# Side-chain substitutions in an antibody Fv directed at ribosomal protein uL22

The binder covers a largely helical surface of uL22, a large ribosomal subunit protein, here from the Cyanobacteriota/Melainabacteria group. Nonpolar side chains run from a helix into the adjoining loop, bordered by mostly basic residues.

Target sequence: MIKVKAQAKWIKISPRKLGRVLELVRGKLAVEALRLLGFMPQKGARILEKVVKSALANAKNNYKLGEGDLLVTEAYVNKGITMRRWQPRARGRIDPVKKRTSHVTVWVSPRPTPAPSEKGPATGQAKRKGKGAGKKRPKEEG

Starting Fv: VH: EVQLVESGGGLVQPGGSLRLSCAASGFTEDDAWMSWVRQAPGKGLEWVSVIYTDGDTYYADSVKGRFTISRHNSKNTLYLQMNSLRAEDTAVYYCARYWPLRMVWGQGTTVTVSS VL: DIVMTQSPSFLSASVGDRVTITCRASQGIDYKLAWYQQKPGKAPKLLIYAASFLKSGVPSRFSGSGSGTEFTLTISSLQPEDFATYYCQQYKNYDSPTFGQGTKLEIK

This is the structural model for those sequences.
């Protein structure tokens, strides 16, 4: 299976915050992921939008794959290095500050059975109940 | 369930100042970011300001230099400091909180700038 | 700033009617457009994002279309609860996400 990636490194956003945005796009069609990310005003979503676009461009340019048929099959964040900076204070003092960084990687792959002449049901509408609220468990009679 | 309650509105003379507050209550996701939107009487919505979770702030041109948005992290409270108020700032001010597509708005607080 | 212009500003219609509201951007915004519904005395409610994607829980009689500079919101069969004011908002420029002036939809 062809997998095409794009990355962004040295992102000044914590891995936890980026990971929460990544959960929303994992497993979606890449174009649907772009639509969702584009509405999220977080800086992490802006960065991920660019990374997904880059992965689509790589797939189109290097493998001649159609954008409409690509899924986000993997998306993950790794911790980058922590940079130490100095922040000016009154009377010429400086204080150390920590700046955490992250690396994000997105992989896109063709879905298993594209059918260009086939029209699927209108299932492209965003849903989503965001998600701490997992699906209610089936009731047991008891 | 997150609820947002705005406060601090009132009547003020041109050139005056007010500080609006927006208190979040209920369960909240961390990393939510917040904004102010206003609506003049009989008019449409106008975006005013936003603060992101990293502390970056942005302002509409109509309020830049006069308004300051801030957030108290430990209390989930959003503030809007409004200085040099003008008659055209008269509006209901809403605070809004976003997390993914979850959009929560407060009930609004009314600011009237009149001689 | 990107100026958003809605038309019409006012629309009178009956229950069961099909209505269309348009929104025009002063420059290209791709698909980065949202539609909101606001009832008197209430805060706005998100209906549609990305020009055509319905938010969860929004009835399917609402639909959106368009890209670039011209967008439409369509309500296929008005219900009594749909009488409200509708706003478009662009978010192409995330540090200045401006609204249209609104379209008031009233019962005939």
């Amino acid at each position: 299976m062809i997998k095409v990636k794009a990355q962004a490194k040295w992102i000044k956003i914590s891995p936890r915050k980026l990971g929460r945005v990544l959960e929303l796009v994992r497993g979606k069609l890449a174009v649907e992921a772009l639509r969702l990310l584009g509405f999220m005003p977080q800086k992490g979503a802006r960065i991920l939008e660019k990374v997904v676009k880059s992965a689509l461009a790589n797939a189109k340019n290097n493998y001649k794959l159609g954008e409409g048929d690509l899924l986000v099959t993997e998306a993950y964040v790794n911790k980058g290095i922590t940079m130490r900076r100095w922040q000016p204070r009154a009377r010429g003092r400086i204080d150390p500050v920590k700046k955490r960084t992250s690396h994000v990687t997105v992989w896109v792959s063709p879905r298993p059975t594209p059918a260009p002449s086939e029209k699927g049901p209108a299932t492209g509408q965003a849903k989503r109940k965001g998600k701490g609220a997992g699906k209610k468990r089936p009731k047991e009679e008891g | 369930e997150v609820q947002l309650v705005e406060s601090g509105g009132g009547l003020v003379q041109p050139g005056g100042s007010l500080r609006l507050s927006c208190a979040a209550s209920g369960f909240t996701e961390d990393d939510a970011w917040m904004s102010w939107v206003r609506q003049a009487p009989g008019k449409g919505l106008e975006w005013v300001s936003v603060i992101y979770t990293d502390g970056d702030t942005y302002y509409a041109d109509s309020v830049k230099g006069r308004f300051t948005i801030s957030r108290h992290n430990s209390k989930n409270t959003l503030y809007l400091q409004m200085n040099s108020l003008r008659a055209e700032d008269t509006a209901v001010y809403y605070c809004a909180r976003y997390w993914p597509l979850r959009m929560v708005w407060g009930q609004g607080t009314t600011v009237t700038v009149s001689s | 700033d990107i100026v958003m212009t809605q038309s019409p500003s006012f629309l009178s219609a009956s229950v069961g009617d099909r209505v269309t509201i348009t929104c025009r951007a002063s420059q290209g915004i791709d698909y980065k457009l949202a539609w909101y519904q606001q009832k008197p005395g209430k805060a706005p409610k998100l209906l549609i994002y990305a020009a055509s994607f319905l938010k969860s829980g929004v009835p399917s009689r609402f639909s959106g279309s368009g890209s670039g500079t011209e967008f439409t919101l369509t309500i296929s069969s008005l219900q009594p609860e749909d009488f409200a004011t509708y706003y478009c908002q662009q978010y192409k420029n995330y540090d200045s996400p401006t609204f249209g002036q609104g379209t008031k939809l009233e019962i005939k």

Binder residues are marked HC (heavy chain) or LC (light chain) and numbered sequentially along each chain; unmarked residues belong to the target. All structures and outcomes are computed, and none has been tested experimentally. Each design modifies the best design so far, initially the starting Fv.

## LC Y49W and LC A50L

Versus the starting Fv, LC Y49W with LC A50L is predicted to bind far worse. Originally, framework LC Y49 lies against F39, and LC A50 in CDR-L2 against R35. Enlarging both may crowd the helix, but the variant cannot be placed reliably. Both substitutions are discarded.

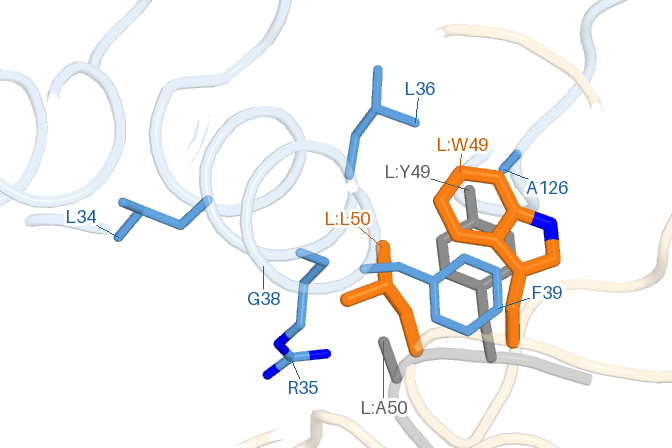
LC Y49W and LC A50L on the earlier pose near R35 and F39, with old side chains gray, new ones orange and target residues blue. These views use one predicted model apiece and draw its polar contacts as dashes; the discussion ignores those that don't recur across predictions.

## LC L54I

With LC L54I in place, predicted binding is about the same. This CDR-L2 leucine only grazes Q125, and isoleucine makes no lasting contact. Although the pose shifts, the position appears peripheral, and leucine stays.

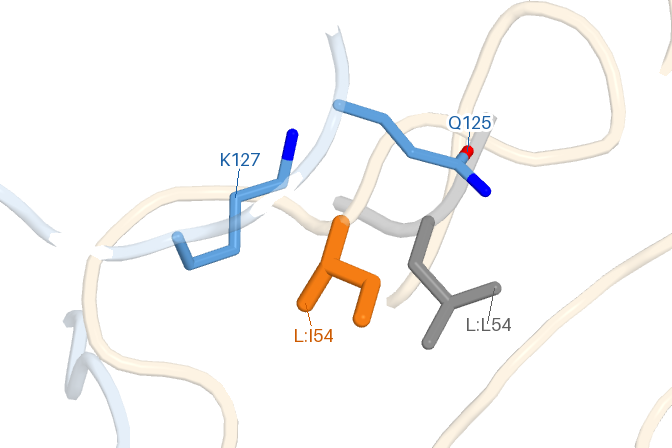
LC L54I near Q125 and K127.

## HC T53D and LC F53Y

Together, HC T53D and LC F53Y greatly boost predicted binding. In CDR-H2, HC T53 has no stable contact, whereas aspartate just reaches Q42 and K43, where negative charge plausibly suits the lysine. In CDR-L2, tyrosine keeps the phenylalanine's contact with R35 but loses E32. The pose shifts, bringing HC E29 against R20, HC Y52 against K43 and HC Y98 against F39. Neither substitution can be credited alone, and both are carried forward.

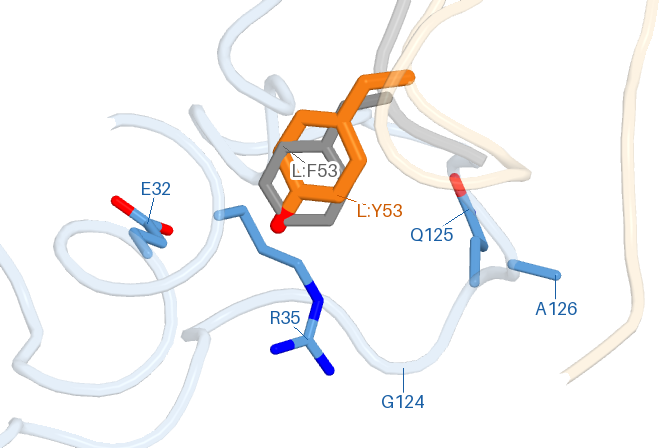
LC F53Y beside E32 and R35.

## HC E29F

With HC E29F, the modelled complex seems far more loosely bound. The CDR-H1 glutamate forms a salt bridge with R20, while phenylalanine finds no partner. The pose moves, and LC Y94 loses its hydrogen bond to R46, so the cost may extend beyond the missing charge. Glutamate is retained.

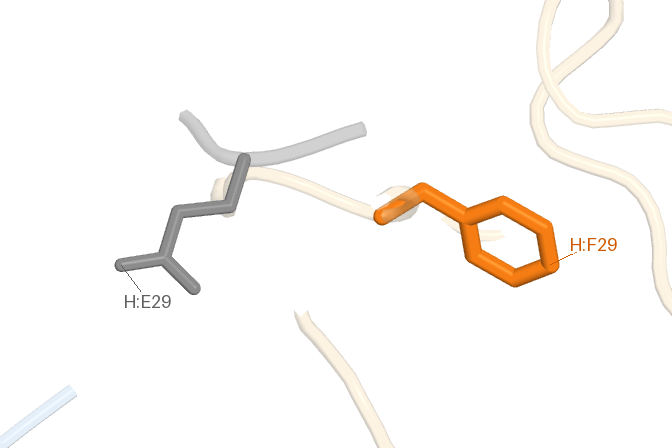
HC E29F, with the old binder laid onto the new pose and no target residue close enough to draw.

## HC Y52R and LC K32P

Compared with the best design so far, HC Y52R with LC K32P is expected to bind far worse. HC Y52 rests against K43, and LC K32 in CDR-L1 pairs with E49 despite lying near R46. No dependable pose emerges. Arginine might repel K43, while proline removes a charge pair and constrains the loop. Neither is kept.

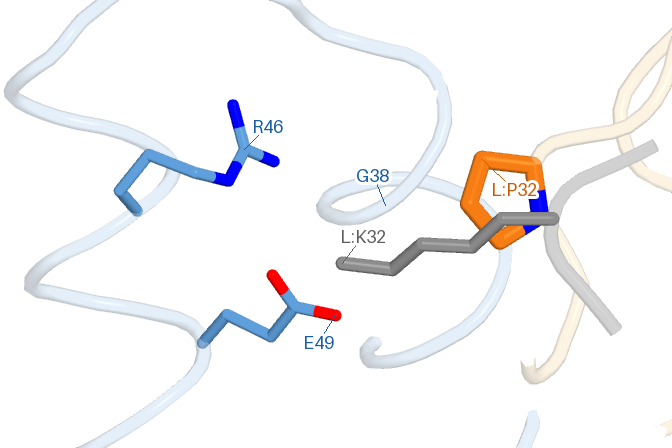
LC K32P on the earlier pose near G38, R46 and E49.

## HC Y98V, LC Y53H and LC Y91T

With HC Y98V, LC Y53H and LC Y91T in place, predicted binding is far weaker. HC Y98 in CDR-H3 covers F39 through Q42, LC Y53 meets R35, and LC Y91 in CDR-L3 covers G38 and F39. Shrinking all three may remove too much contact surface, though the variant's position is uncertain. The tyrosines stay.

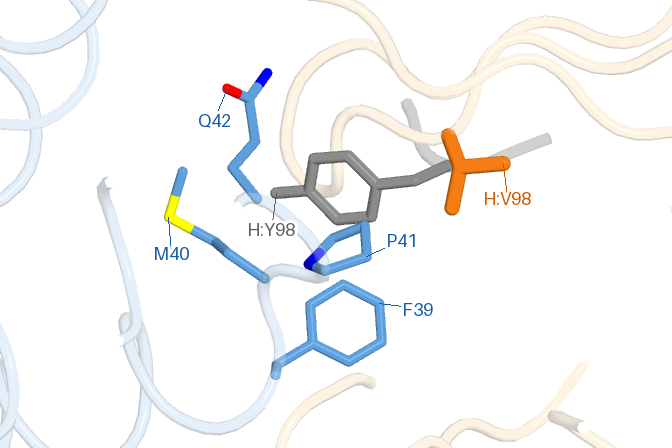
HC Y98V beside F39, M40, P41 and Q42.

## HC D31P, HC Y98A and LC Y94H

In combination, HC D31P, HC Y98A and LC Y94H leave predicted binding essentially unchanged. Proline forfeits the CDR-H1 salt bridge to K17, but HC D53 takes it up. Alanine touches only P41. In CDR-L3, histidine preserves the tyrosine's hydrogen bonds to R46 and the G38 backbone and adds one to the F39 backbone. Gains may offset losses, and the set is not adopted.

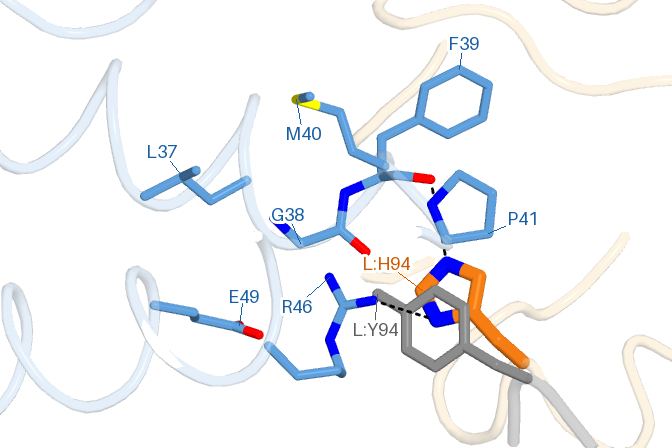
LC Y94H near G38, F39, P41 and R46.

## HC L101R

With HC L101R, the computed complex seems more loosely bound. The CDR-H3 leucine contacts L36; arginine instead lies along L24, near the like charge of K28. A cation probably suits this nonpolar patch and its basic rim poorly, and leucine remains.

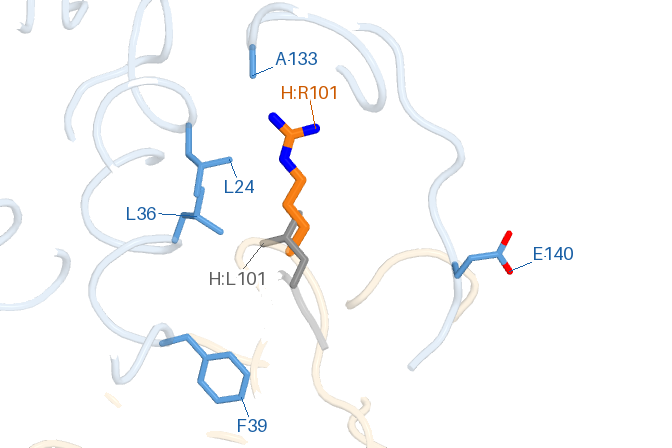
HC L101R near L24, L36 and F39.

## HC D31N and LC Y94R

Against the best design so far, HC D31N with LC Y94R is predicted to bind far worse. Asparagine reduces the K17 salt bridge to a glancing contact. Arginine bonds to the G38 and M40 backbone but replaces the tyrosine's hydrogen bond to R46 with a like-charge approach. HC D54 also loses its salt bridge to K43. Poorer charge matching may contribute, and both substitutions are dropped.

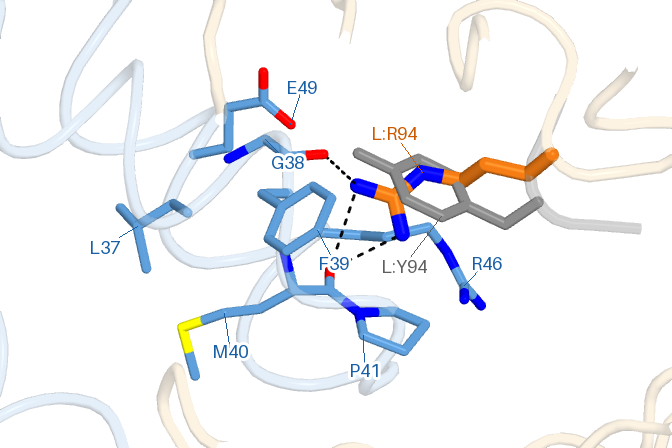
LC Y94R near G38, M40 and R46.

## HC Y98Q, LC Y31L and LC Y91F

With HC Y98Q, LC Y31L and LC Y91F in place, expected binding is far weaker. LC Y31 in CDR-L1 lies against R35 and hydrogen-bonds to E49 and the L34 backbone, which a leucine side chain cannot do. The other substitutions remove a ring over F39 through Q42 and a hydroxyl near G38. Without a credible pose the cause stays unresolved, and none is kept.

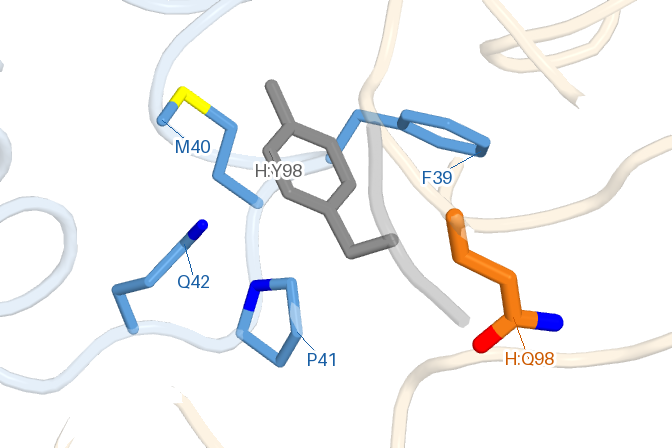
HC Y98Q beside F39, M40, P41 and Q42.

## HC E29D, HC Y98H and LC Y94R

The joint effect of HC E29D, HC Y98H and LC Y94R is to reduce predicted binding. The shorter acid loses R20, histidine holds none of the contacts of HC Y98, and arginine trades the bonds to G38 and R46 for one to the P41 backbone. New contacts in the shifted pose, including HC W99 with L24, apparently fail to compensate. The set is discarded.

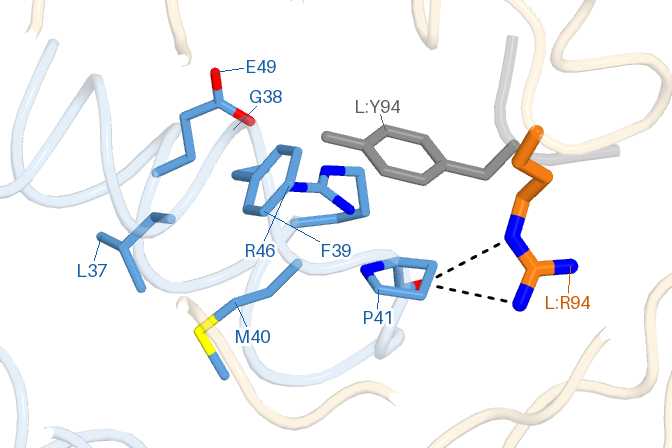
LC Y94R near G38, P41 and R46.

## HC P100L

With HC P100L, the modelled complex seems more tightly bound. This CDR-H3 proline has no persistent contact in the best design so far. Leucine reaches V21, L24 and M40, and its backbone, now bearing an amide hydrogen, bonds to Q42. HC D53 also gains a hydrogen bond to the K43 backbone. Nonpolar burial and these bonds plausibly outweigh the lost salt bridges to R20 and K17. The substitution is carried forward.

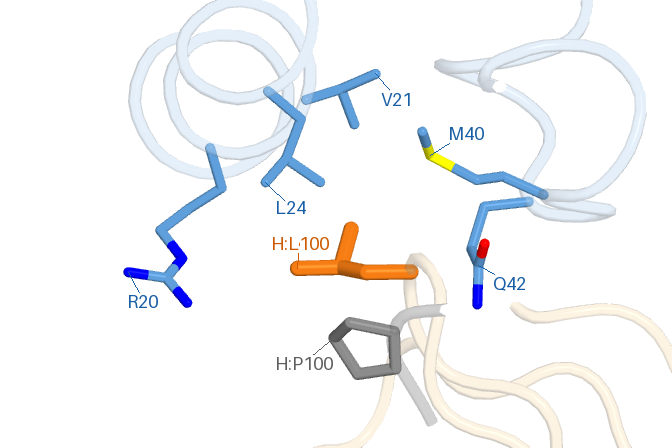
HC P100L among V21, L24, M40 and Q42.

## HC L101F and LC Y31L

Relative to the best design so far, HC L101F with LC Y31L is predicted to bind far worse. HC L101 touches L24, L36 and M40, whereas phenylalanine meets L36 and F39. Leucine at LC 31 loses both R35 and the L34 backbone bond, and the newly gained bonds to Q42 and K43 disappear. Either substitution could be responsible, and neither is retained.

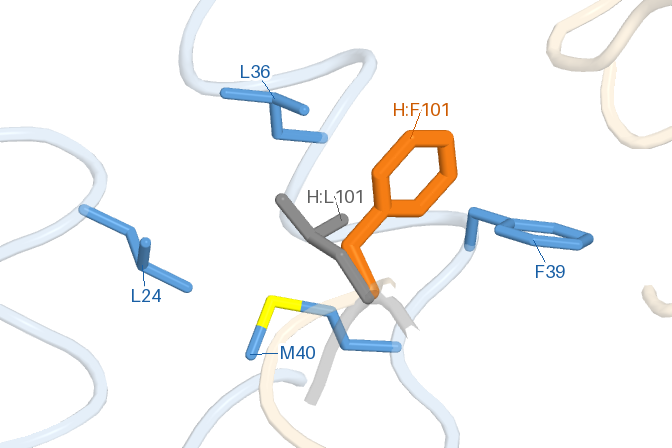
HC L101F among L24, L36, F39 and M40.

## HC D53Y and LC Y49F

With HC D53Y and LC Y49F in place, computed binding is weaker. Tyrosine at HC 53 touches K43 but gives up the aspartate's backbone hydrogen bond and Q42 contact. Phenylalanine at LC 49 still meets L36 and F39. This points tentatively to the lost aspartate, though it is not tested alone. Both are set aside.

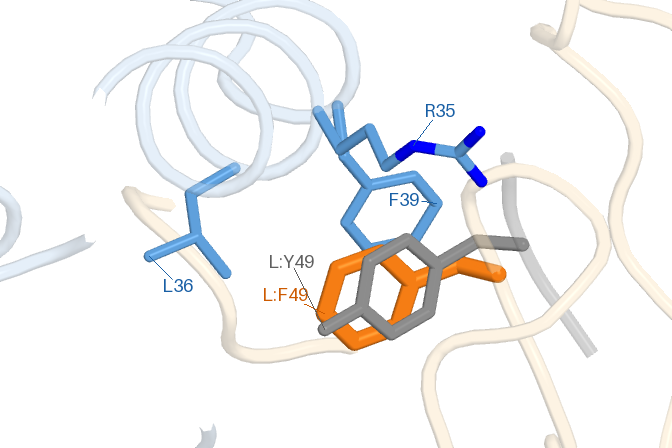
LC Y49F beside R35, L36 and F39.

## LC Y53W

LC Y53W leaves predicted binding about as it was. Tryptophan keeps R35 and adds E32 and L36, yet the wider contact brings no clear benefit. The site appears to tolerate a larger ring, and tyrosine stays.

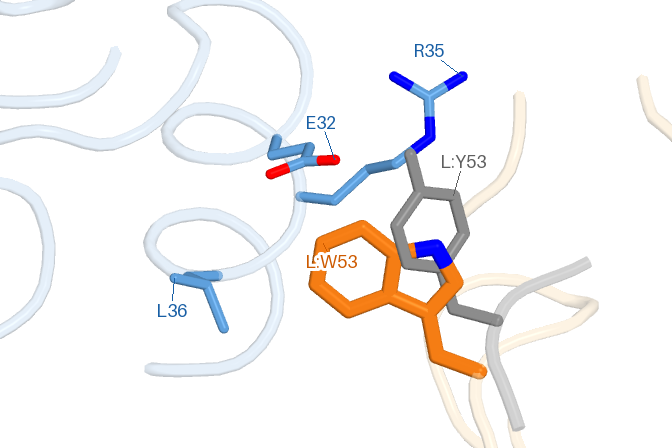
LC Y53W beside E32, R35 and L36.

## HC W33S, HC Y98L and LC Y94R

With HC W33S, HC Y98L and LC Y94R, the predicted complex seems more tightly bound. Serine in CDR-H1 still touches P41, as tryptophan does. Leucine keeps P41 and adds F39, but loses a backbone bond to Q42. Arginine exchanges the bonds to G38 and R46 for one to the P41 backbone, while lying close to R46. HC Y52 moves from K43 to P41, and HC L101 gains F39. Smaller side chains may let the nonpolar surfaces settle together. LC Y94R also occurs in two weaker designs, so its own contribution is unclear. All three are kept.

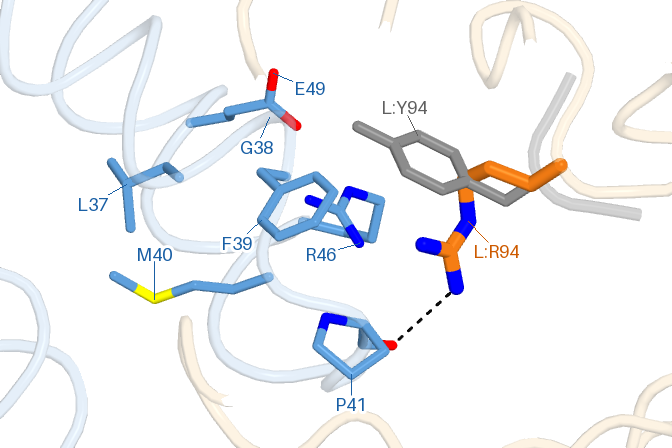
LC Y94R near G38, P41 and R46.

## The resulting interface

The best design overall combines HC W33S, HC T53D, HC Y98L, HC P100L, LC F53Y and LC Y94R. It is predicted to bind far better than the starting Fv, with a confidently modelled interface.

Final Fv: VH: EVQLVESGGGLVQPGGSLRLSCAASGFTEDDASMSWVRQAPGKGLEWVSVIYDDGDTYYADSVKGRFTISRHNSKNTLYLQMNSLRAEDTAVYYCARLWLLRMVWGQGTTVTVSS VL: DIVMTQSPSFLSASVGDRVTITCRASQGIDYKLAWYQQKPGKAPKLLIYAASYLKSGVPSRFSGSGSGTEFTLTISSLQPEDFATYYCQQYKNRDSPTFGQGTKLEIK

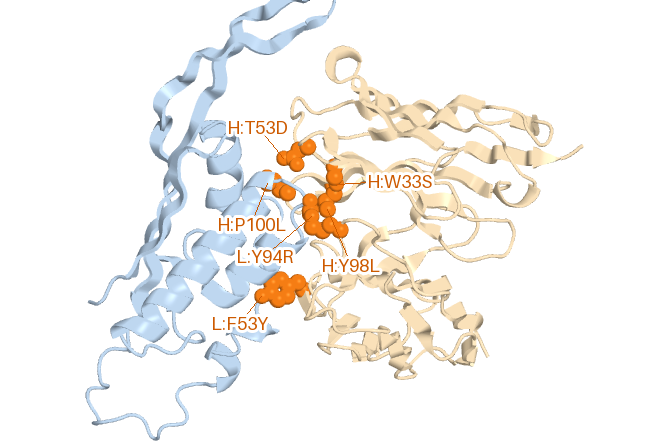
The final complex, with uL22 pale blue, the Fv pale orange and substituted side chains as orange spheres.

The predictions favor aliphatic CDR-H3 side chains over the nonpolar center: HC L100 on V21 and L24, HC L101 on L24, L36, F39 and M40, and HC L98 on F39 and P41. Only HC P100L improves predicted binding as a single substitution. Tyrosines at LC 31, 49, 53 and 91 cover the stretch from L34 to F39, with tryptophan tolerated at LC 53.

At the rim, the predictions favor complementary polar groups: HC D53 at Q42 and K43, HC D30 at K17, and LC K32 at E49. Individual salt bridges can be traded for better contacts elsewhere. The clearest substitutions to avoid are arginine at HC 101 and phenylalanine at HC 29. Replacing LC Y31 or LC Y91, enlarging LC 49 and 50 together, and pairing HC Y52R with LC K32P also appear unfavorable, although that evidence comes only from combined substitutions.